Client: The target is small ribosomal subunit protein bS6 from Planctomycetota: MAATVYEGMFILDSNHYARNPSGVSGKIEKMIQDRGGEILASRLWVEQKLAYPIEDHKKGTYWLTYFRMTGEQLKPLNRDCQLNEDVLRQLILKVDQRLVDTLVSHALGESTSTEEPAAEEGAEAAPAAVATEG

The starting antibody Fv, numbered sequentially along each chain, is: VH: QVQLVQSGAEVKKPGASVKVSCKASGYAFADYLIHWVRQAPGQGLEWMGYIHAGFATIKYNEKFRGKATMTSDTSASTAYMELSSLRSDDTAVYYCARPENNSEPAKYWGQGTTVTVSS VL: DIVMTQSPSTLSASVGDRVTITCKASQDISDDLAWYQQKPGKAPKLLISDASSLQSGVPSRFSGSGSGTEFTLTISSLQPDDFATYFCQQWYSSPPTFGQGTKLEIK

This is the structural model for those sequences.
């Protein structure tokens, strides 16, 4: 299969990230690179409350990547993420290939910011589901 | 086994709204996209957008921005799509669907919900 | 939006025939093409992804080929269960778009 550009969004354990930010983010990049992926951009997106708790976590550190990879390596990459205790959840989506340069440039130009990303080809935050009252 | 079960057929008048539900079972609801696709009578398929409950993200086909509103309820494992200001050309079968992996085409489909808009 | 054009619009064939359905993209979509089968009153069924990758549980008489702008779905020996409408879909760029469909009818 031909290589194409993916957007990888990762919800990281905020405690693990706080203790070793470059170590945790570096393992994300390494997992991608070990599968023959080329990192085009990799940055902190935001830290925020999870849409719902994952295991005992109420907050997560959202990490944004754009990377080029063959599609056949995505299933092994998703498995690597599932085995990485720093990663609570991952979402890897194919990018609109017409927008690659724009999305990558935006991510690189804002790597020191904490604003809402234009990730997932203009995807928007979902409206919050009705919370169950306990 | 992955199943998506949608709400029943609806008949509405122009100007009304309708909310279609898609109840998922057999998998971790928050881990996968739910796509919405419509099919007007005798016509092809048209992608409307997707929602991912776990990342709280939505992507709309710009054609349906403002017409469709996608939401989800993780505790009920249910995705919703509301269509507003209905017109006769909104008459269609509306499907929800899930991919095998989030970067792949939709594979598991709901049975479809027929929405009929007539005066 | 990328326009997907299928040919023929309708195809009549007999059980046992080999048939070929063509899908043409308005621009290069690499191999990011899926094929779906749909029977009346039913949801679409994914047959093939990435132009040629057969989905689990789909009979081996189905095959896909092509890249760039031209793609084909081939059924090597038609069975009664294969009479349906077939759609291609590109998923190279948003919005993912479908072809208009090819209705495969029994002769």
């Amino acid at each position: 299969m031909a290589a194409t550009v993916y957007e990888g969004m990762f919800i990281l354990d905020s405690n693990h990230y706080a203790r070793n930010p470059s170590g945790v983010s570096g393992k994300i990049e390494k997992m991608i690179q070990d599968r023959g992926g080329e990192i085009l951009a990799s940055r902190l997106w935001v830290e925020q409350k999870l849409a719902y708790p994952i295991e005992d976590h109420k907050k997560g550190t959202y990490w944004l990547t754009y990377f080029r990879m063959t599609g056949e390596q995505l299933k092994p990459l998703n498995r690597d993420c599932q085995l990485n205790e720093d990663v609570l959840r991952q979402l890897i989506l194919k990018v609109d290939q017409r927008l690659v340069d724009t999305l990558v440039s935006h991510a690189l130009g804002e790597s020191t910011s904490t604003e809402e990303p234009a990730a997932e080809e203009g995807a928007e935050a979902a409206p919050a589901a009705v919370a169950t009252e306990g | 086994q992955v199943q998506l079960v949608q709400s029943g057929a609806e008949v509405k008048k122009p100007g009304a709204s309708v909310k279609v539900s898609c109840k998922a079972s057999g998998y971790a609801f928050a881990d996968y996209l739910i796509h919405w696709v419509r099919q007007a009578p005798g016509q092809g398929l048209e992608w409307m957008g997707y929602i991912h409950a776990g990342f709280a993200t939505i992507k709309y086909n710009e054609k349906f921005r403002g017409k469709a509103t996608m939401t989800s309820d993780t505790s009920a494992s249910t995705a919703y799509m509301e269509l507003s200001s209905l017109r006769s050309d909104d008459t269609a079968v509306y499907y929800c669907a899930r991919p095998e992996n989030n970067s792949e085409p939709a594979k598991y489909w709901g049975q479809g919900t027929t929405v009929t808009v007539s005066s | 939006d990328i326009v997907m054009t299928q040919s023929p619009s309708t195809l009549s064939a007999s059980v046992g025939d080999r048939v070929t359905i063509t899908c043409k993209a308005s621009q290069d979509i690499s191999d990011d093409l899926a094929w779906y089968q749909q029977k009346p009153g039913k949801a679409p069924k994914l047959l093939i992804s990435d132009a040629s990758s057969l989905q689990s549980g789909v009979p081996s008489r189905f095959s896909g080929s092509g890249s760039g702008t031209e793609f084909t779905l081939t059924i090597s020996s038609l069975q009664p269960d294969d009479f349906a409408t077939y759609f291609c879909q590109q998923w190279y760029s948003s919005p993912p778009t479908f072809g208009q469909g090819t209705k495969l009818e029994i002769k």

What does the site look like?

Consultant: Every structure and binding outcome here is predicted, and none is measured. VH F55, H52, L33 and N102 lie against target strands carrying M9, I11, L91 and L93. VH D31 forms a salt bridge with target R89, and VL D32 with target K94, while CDR-L3 meets the target loop at Q97 and R98. Each trial is compared with the best design so far, the template.

Client: VH F55, in CDR-H2, touches target M9, I11, Y62, R89, Q90 and L91. What is expected of F55S?

Consultant: Binding is likely impaired. No reliable pose emerges, so the new contacts are unknown, but serine presumably cannot cover the surface that the ring does.

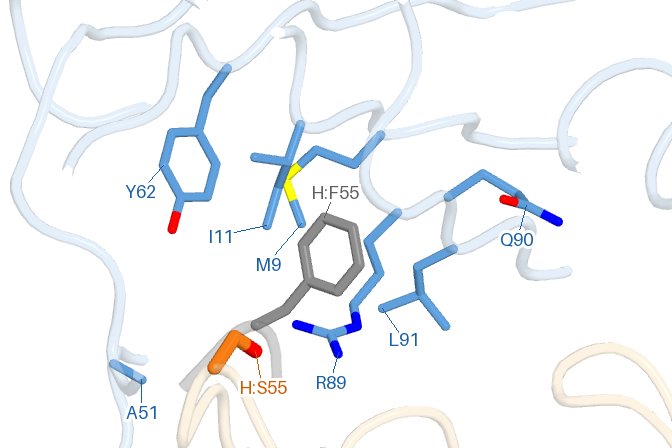
VH F55S is overlaid on the earlier pose near target M9, I11 and L91, with the old side chain gray, the new orange and target residues blue. The close-ups each come from a single predicted structure, whose polar contacts are dashed; a bond that most other predictions lack is treated as absent in the text.

Client: VH T57, in CDR-H2, grazes target L91 and A125. Is T57L tolerated without loss of predicted affinity?

Consultant: Yes, and predicted affinity even improves greatly, making this the template. Leucine rests against target M9, probably extending the hydrophobic contact. VL Y92 also gains a backbone hydrogen bond with target Q97, and VL S93 meets target R98.

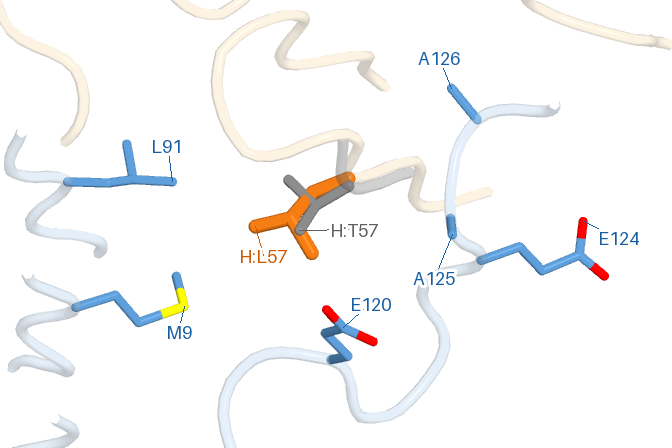
VH T57L is shown with target M9, L91 and A125.

Client: VH H52, in CDR-H2, leans on target L91. Which way does binding move with H52Y?

Consultant: Sharply downward, in the prediction. There is no dependable pose to explain it, though the larger ring may not fit.

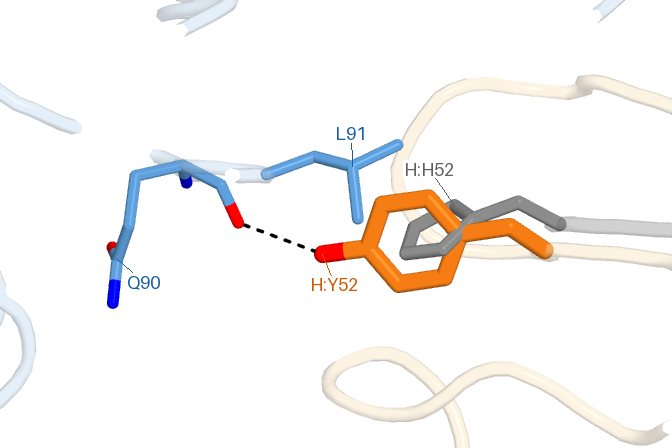
VH H52Y is shown with target Q90 and L91.

Client: Back at VH F55, on the patch around target M9 and L91, does F55Y sacrifice predicted strength?

Consultant: Yes, much of the computed strength goes. Tyrosine keeps the same neighbors and adds hydrogen bonds to the backbone of target M9, R89, Q90 and L91. Burying its hydroxyl may cost more than those bonds repay.

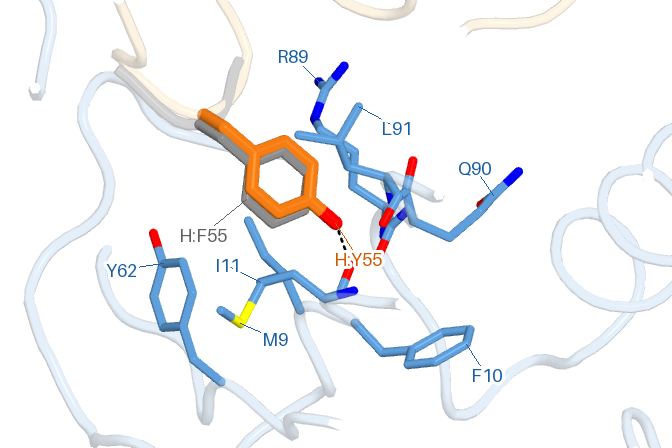
VH F55Y is shown with target M9, R89, Q90 and L91.

Client: VH N102, in CDR-H3, also contacts target L91. Would N102M be a gain or a loss?

Consultant: A large predicted loss. The variant cannot be placed with confidence, so a need for a short polar residue is only a guess.

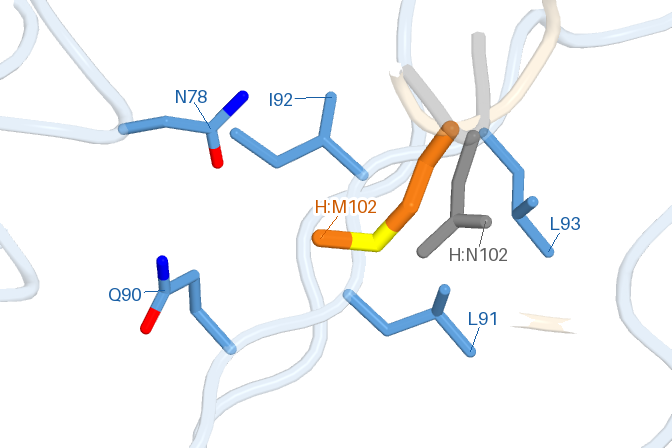
VH N102M is shown with target N78, L91 and L93.

Client: VL S93, in CDR-L3, hydrogen-bonds to target D96 and R98 and lies against the latter. How should S93G compare?

Consultant: Binding is likely improved, and the swap joins the template. Glycine only brushes those residues, while VL I2 now reaches target R98. Removing the side chain may let the loops settle together better.

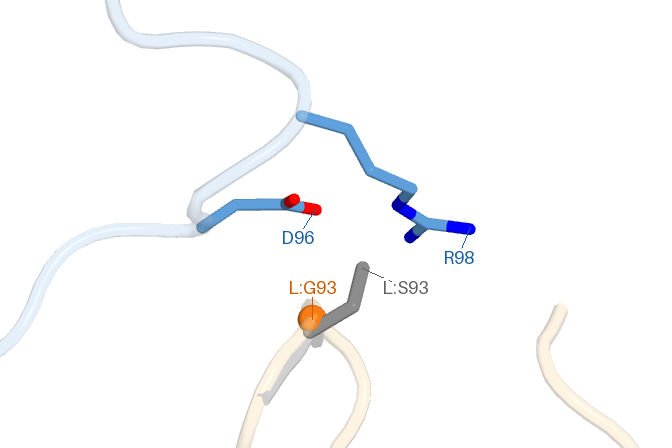
VL S93G is shown with target D96 and R98.

Client: Is VH F55T, replacing the ring that spans the target strands, predicted to be tolerated?

Consultant: No, modelled affinity falls steeply. Threonine retains only target I11 and L91, the pose shifts, and VH G54 loses its backbone hydrogen bond to target R89. New contacts elsewhere with target L91 and L93 apparently cannot replace the ring.

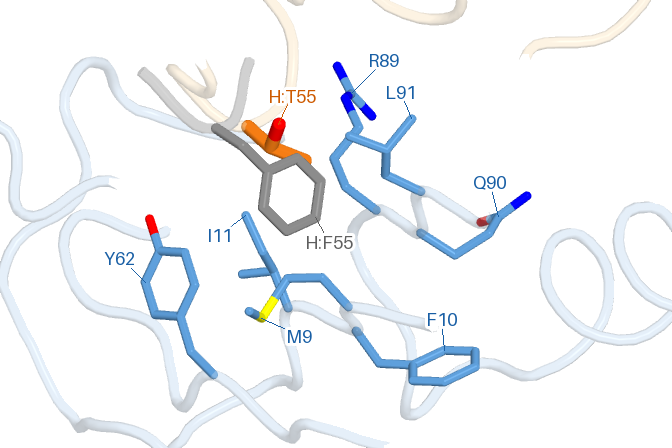
VH F55T is shown with target I11, Y62 and L91.

Client: VH N101, in CDR-H3, hardly reaches target K75. Does N101E move binding either way?

Consultant: No real change is predicted, so the template keeps asparagine. Glutamate hydrogen-bonds to target N78, but at the rim that may merely replace a bond to water.

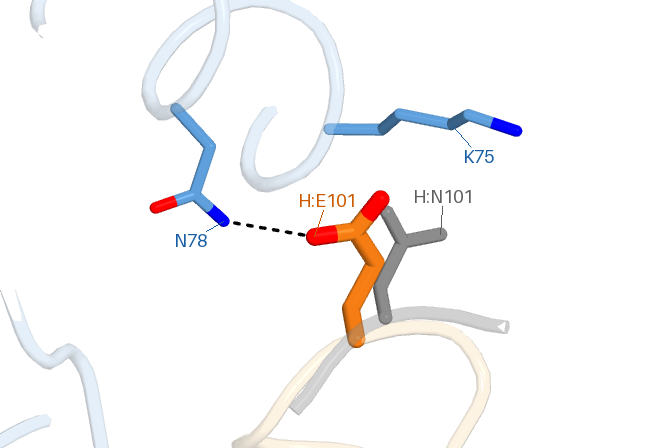
VH N101E is shown with target K75 and N78.

Client: VL G93 sits lightly by target D96 and R98. Does G93E cost predicted strength?

Consultant: Yes, binding is expected to weaken. Glutamate forms a salt bridge with target R98 but approaches the negative target D96, and VL I2 and Q27 lose their contacts with target R98. Repulsion and rearrangement probably outweigh the bridge.

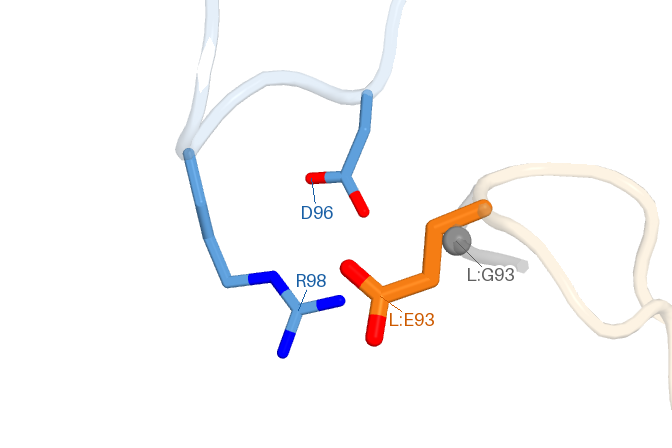
VL G93E is shown with target D96 and R98.

Client: Would VH F55M, on the patch around target I11 and L91, be a gain or a loss?

Consultant: A predicted loss. Methionine covers the same residues and its backbone hydrogen-bonds to target Y62, while nearby contacts reshuffle. A flexible chain may fill this space less well than a flat ring.

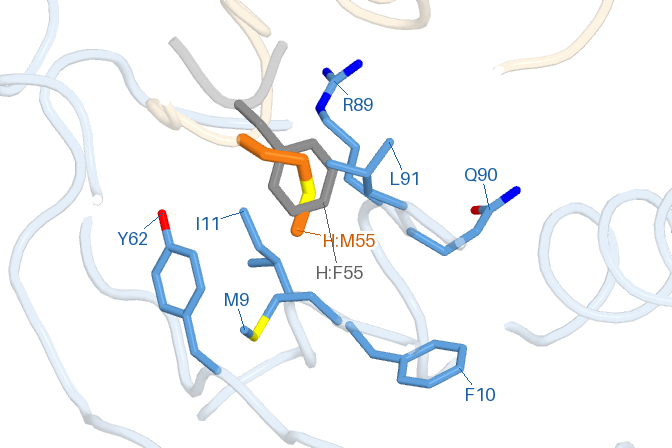
VH F55M is shown with target M9, I11, Y62 and L91.

Client: What is the outlook for VH N102Y, where asparagine rests on target L91?

Consultant: Binding is likely much impaired. Tyrosine contacts target L74 instead, and neighboring VH S103 leaves target Y6 for L93 and K94. As with methionine, the larger side chain may not fit beside target L91.

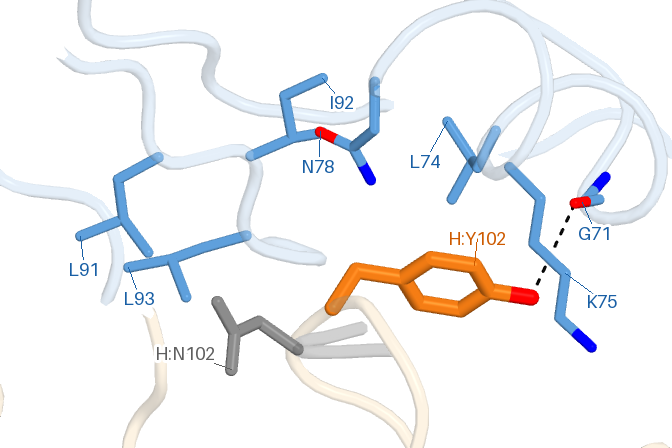
VH N102Y is shown with target L74, L91 and L93.

Client: VH A56, in CDR-H2, skims target A51, A129, V130 and A131. Is A56G tolerated?

Consultant: Yes, with predicted affinity about unchanged, and the template stays. Glycine makes a backbone hydrogen bond with target A126, in a tail that may be too mobile to offer much.

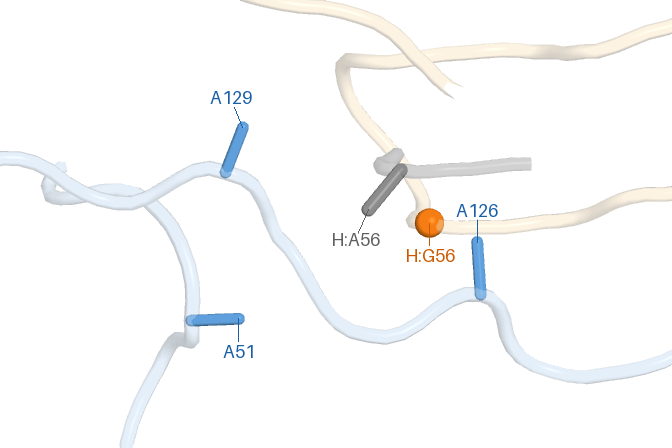
VH A56G is shown with target A51, A126 and A129.

Client: VH S103, in CDR-H3, touches target Y6. Where does S103W take binding?

Consultant: Upward: predicted binding improves, and this becomes the template. Tryptophan keeps target Y6 and adds L74, K75, N78 and I92. Its broad ring probably buries surface that serine leaves open, although VL Q27 loses a hydrogen bond to target R98.

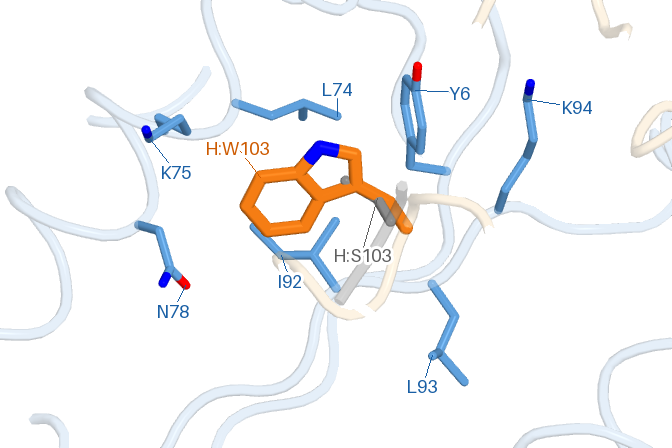
VH S103W is shown with target Y6, L74, K75, N78 and I92.

Client: With VH W103 against target Y6, I92 and the helix around L74, does W103Q give up predicted strength?

Consultant: Yes, computed binding weakens. Glutamine holds only target Y6 and L74, which suggests that the ring's wider coverage matters.

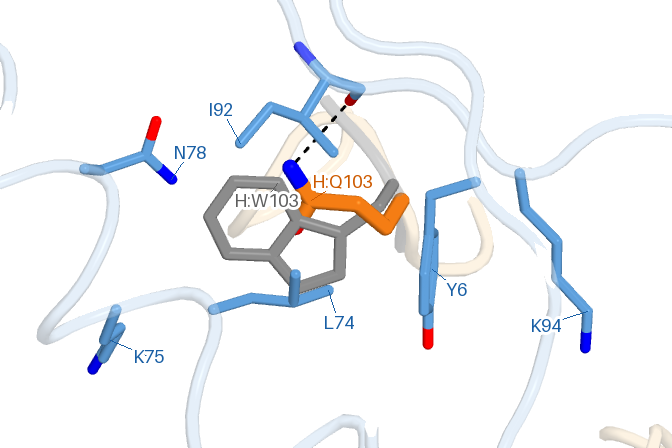
VH W103Q is shown with target Y6, L74 and I92.

Client: VL Y92, in CDR-L3, lies against target Q97 and R98, with a backbone hydrogen bond to the former. Is Y92T a gain or a loss?

Consultant: Neither, by prediction, so tyrosine stays. Threonine only grazes target V95 and D96. Contacts gained between VL Q27 and target R98, and between VL D32 and target K94, may compensate.

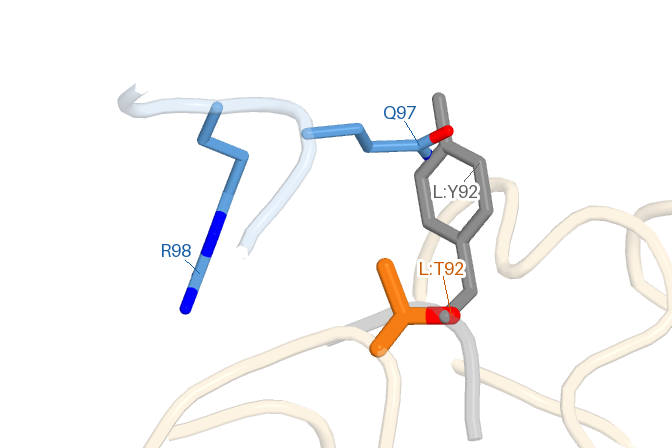
VL Y92T is shown with target Q97 and R98.

Client: The backbone of VL S94, in CDR-L3, hydrogen-bonds to target D96 and R98. What is expected of S94G?

Consultant: Binding is likely comparable, and the template keeps serine. Glycine retains the bond to target D96, and VL Q27 picks up target R98, so the serine side chain seems to matter little.

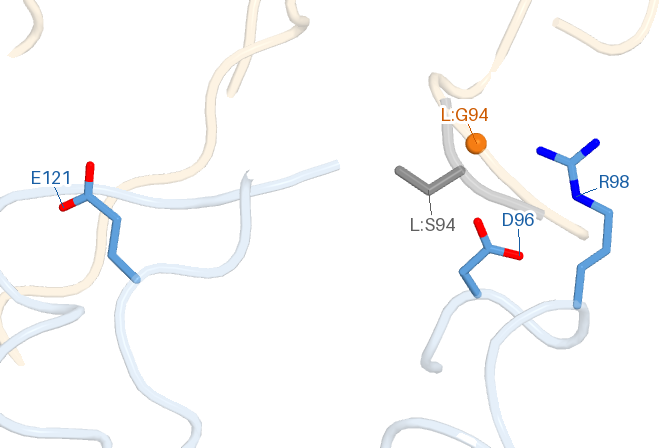
VL S94G is shown with target D96, R98 and E121.

Client: Which design ranks best overall?

Consultant: The one carrying VH T57L, VH S103W and VL S93G. It has a confidently modelled interface and is predicted to bind far better than the start: VH: QVQLVQSGAEVKKPGASVKVSCKASGYAFADYLIHWVRQAPGQGLEWMGYIHAGFALIKYNEKFRGKATMTSDTSASTAYMELSSLRSDDTAVYYCARPENNWEPAKYWGQGTTVTVSS VL: DIVMTQSPSTLSASVGDRVTITCKASQDISDDLAWYQQKPGKAPKLLISDASSLQSGVPSRFSGSGSGTEFTLTISSLQPDDFATYFCQQWYGSPPTFGQGTKLEIK

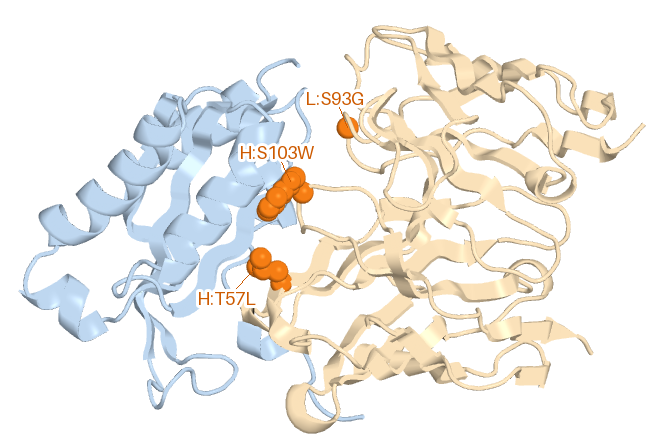
The whole complex shows the target in pale blue and the binder in pale orange, with the changes from the start as orange spheres.

Client: What does this target want from a binder?

Consultant: The predictions favor well-fitted hydrophobic cover over its strands and the adjoining helix: phenylalanine at VH 55 over target M9, I11 and L91, leucine at VH 57 beside target M9, and tryptophan at VH 103 between target Y6 and the helix. They also favor keeping VH H52 and N102 against target L91, and glycine at VL 93. The salt bridges from VH D31 and VL D32 persist, though no trial tests them.

The swaps tried at VH 56, VH 101, VL 92 and VL 94 make little difference. The predictions argue against smaller, more flexible or hydroxyl-bearing replacements for VH F55, more bulk at VH 52 or 102, and a negative charge at VL 93 near target D96. An added hydrogen bond or salt bridge does not by itself signal better predicted binding.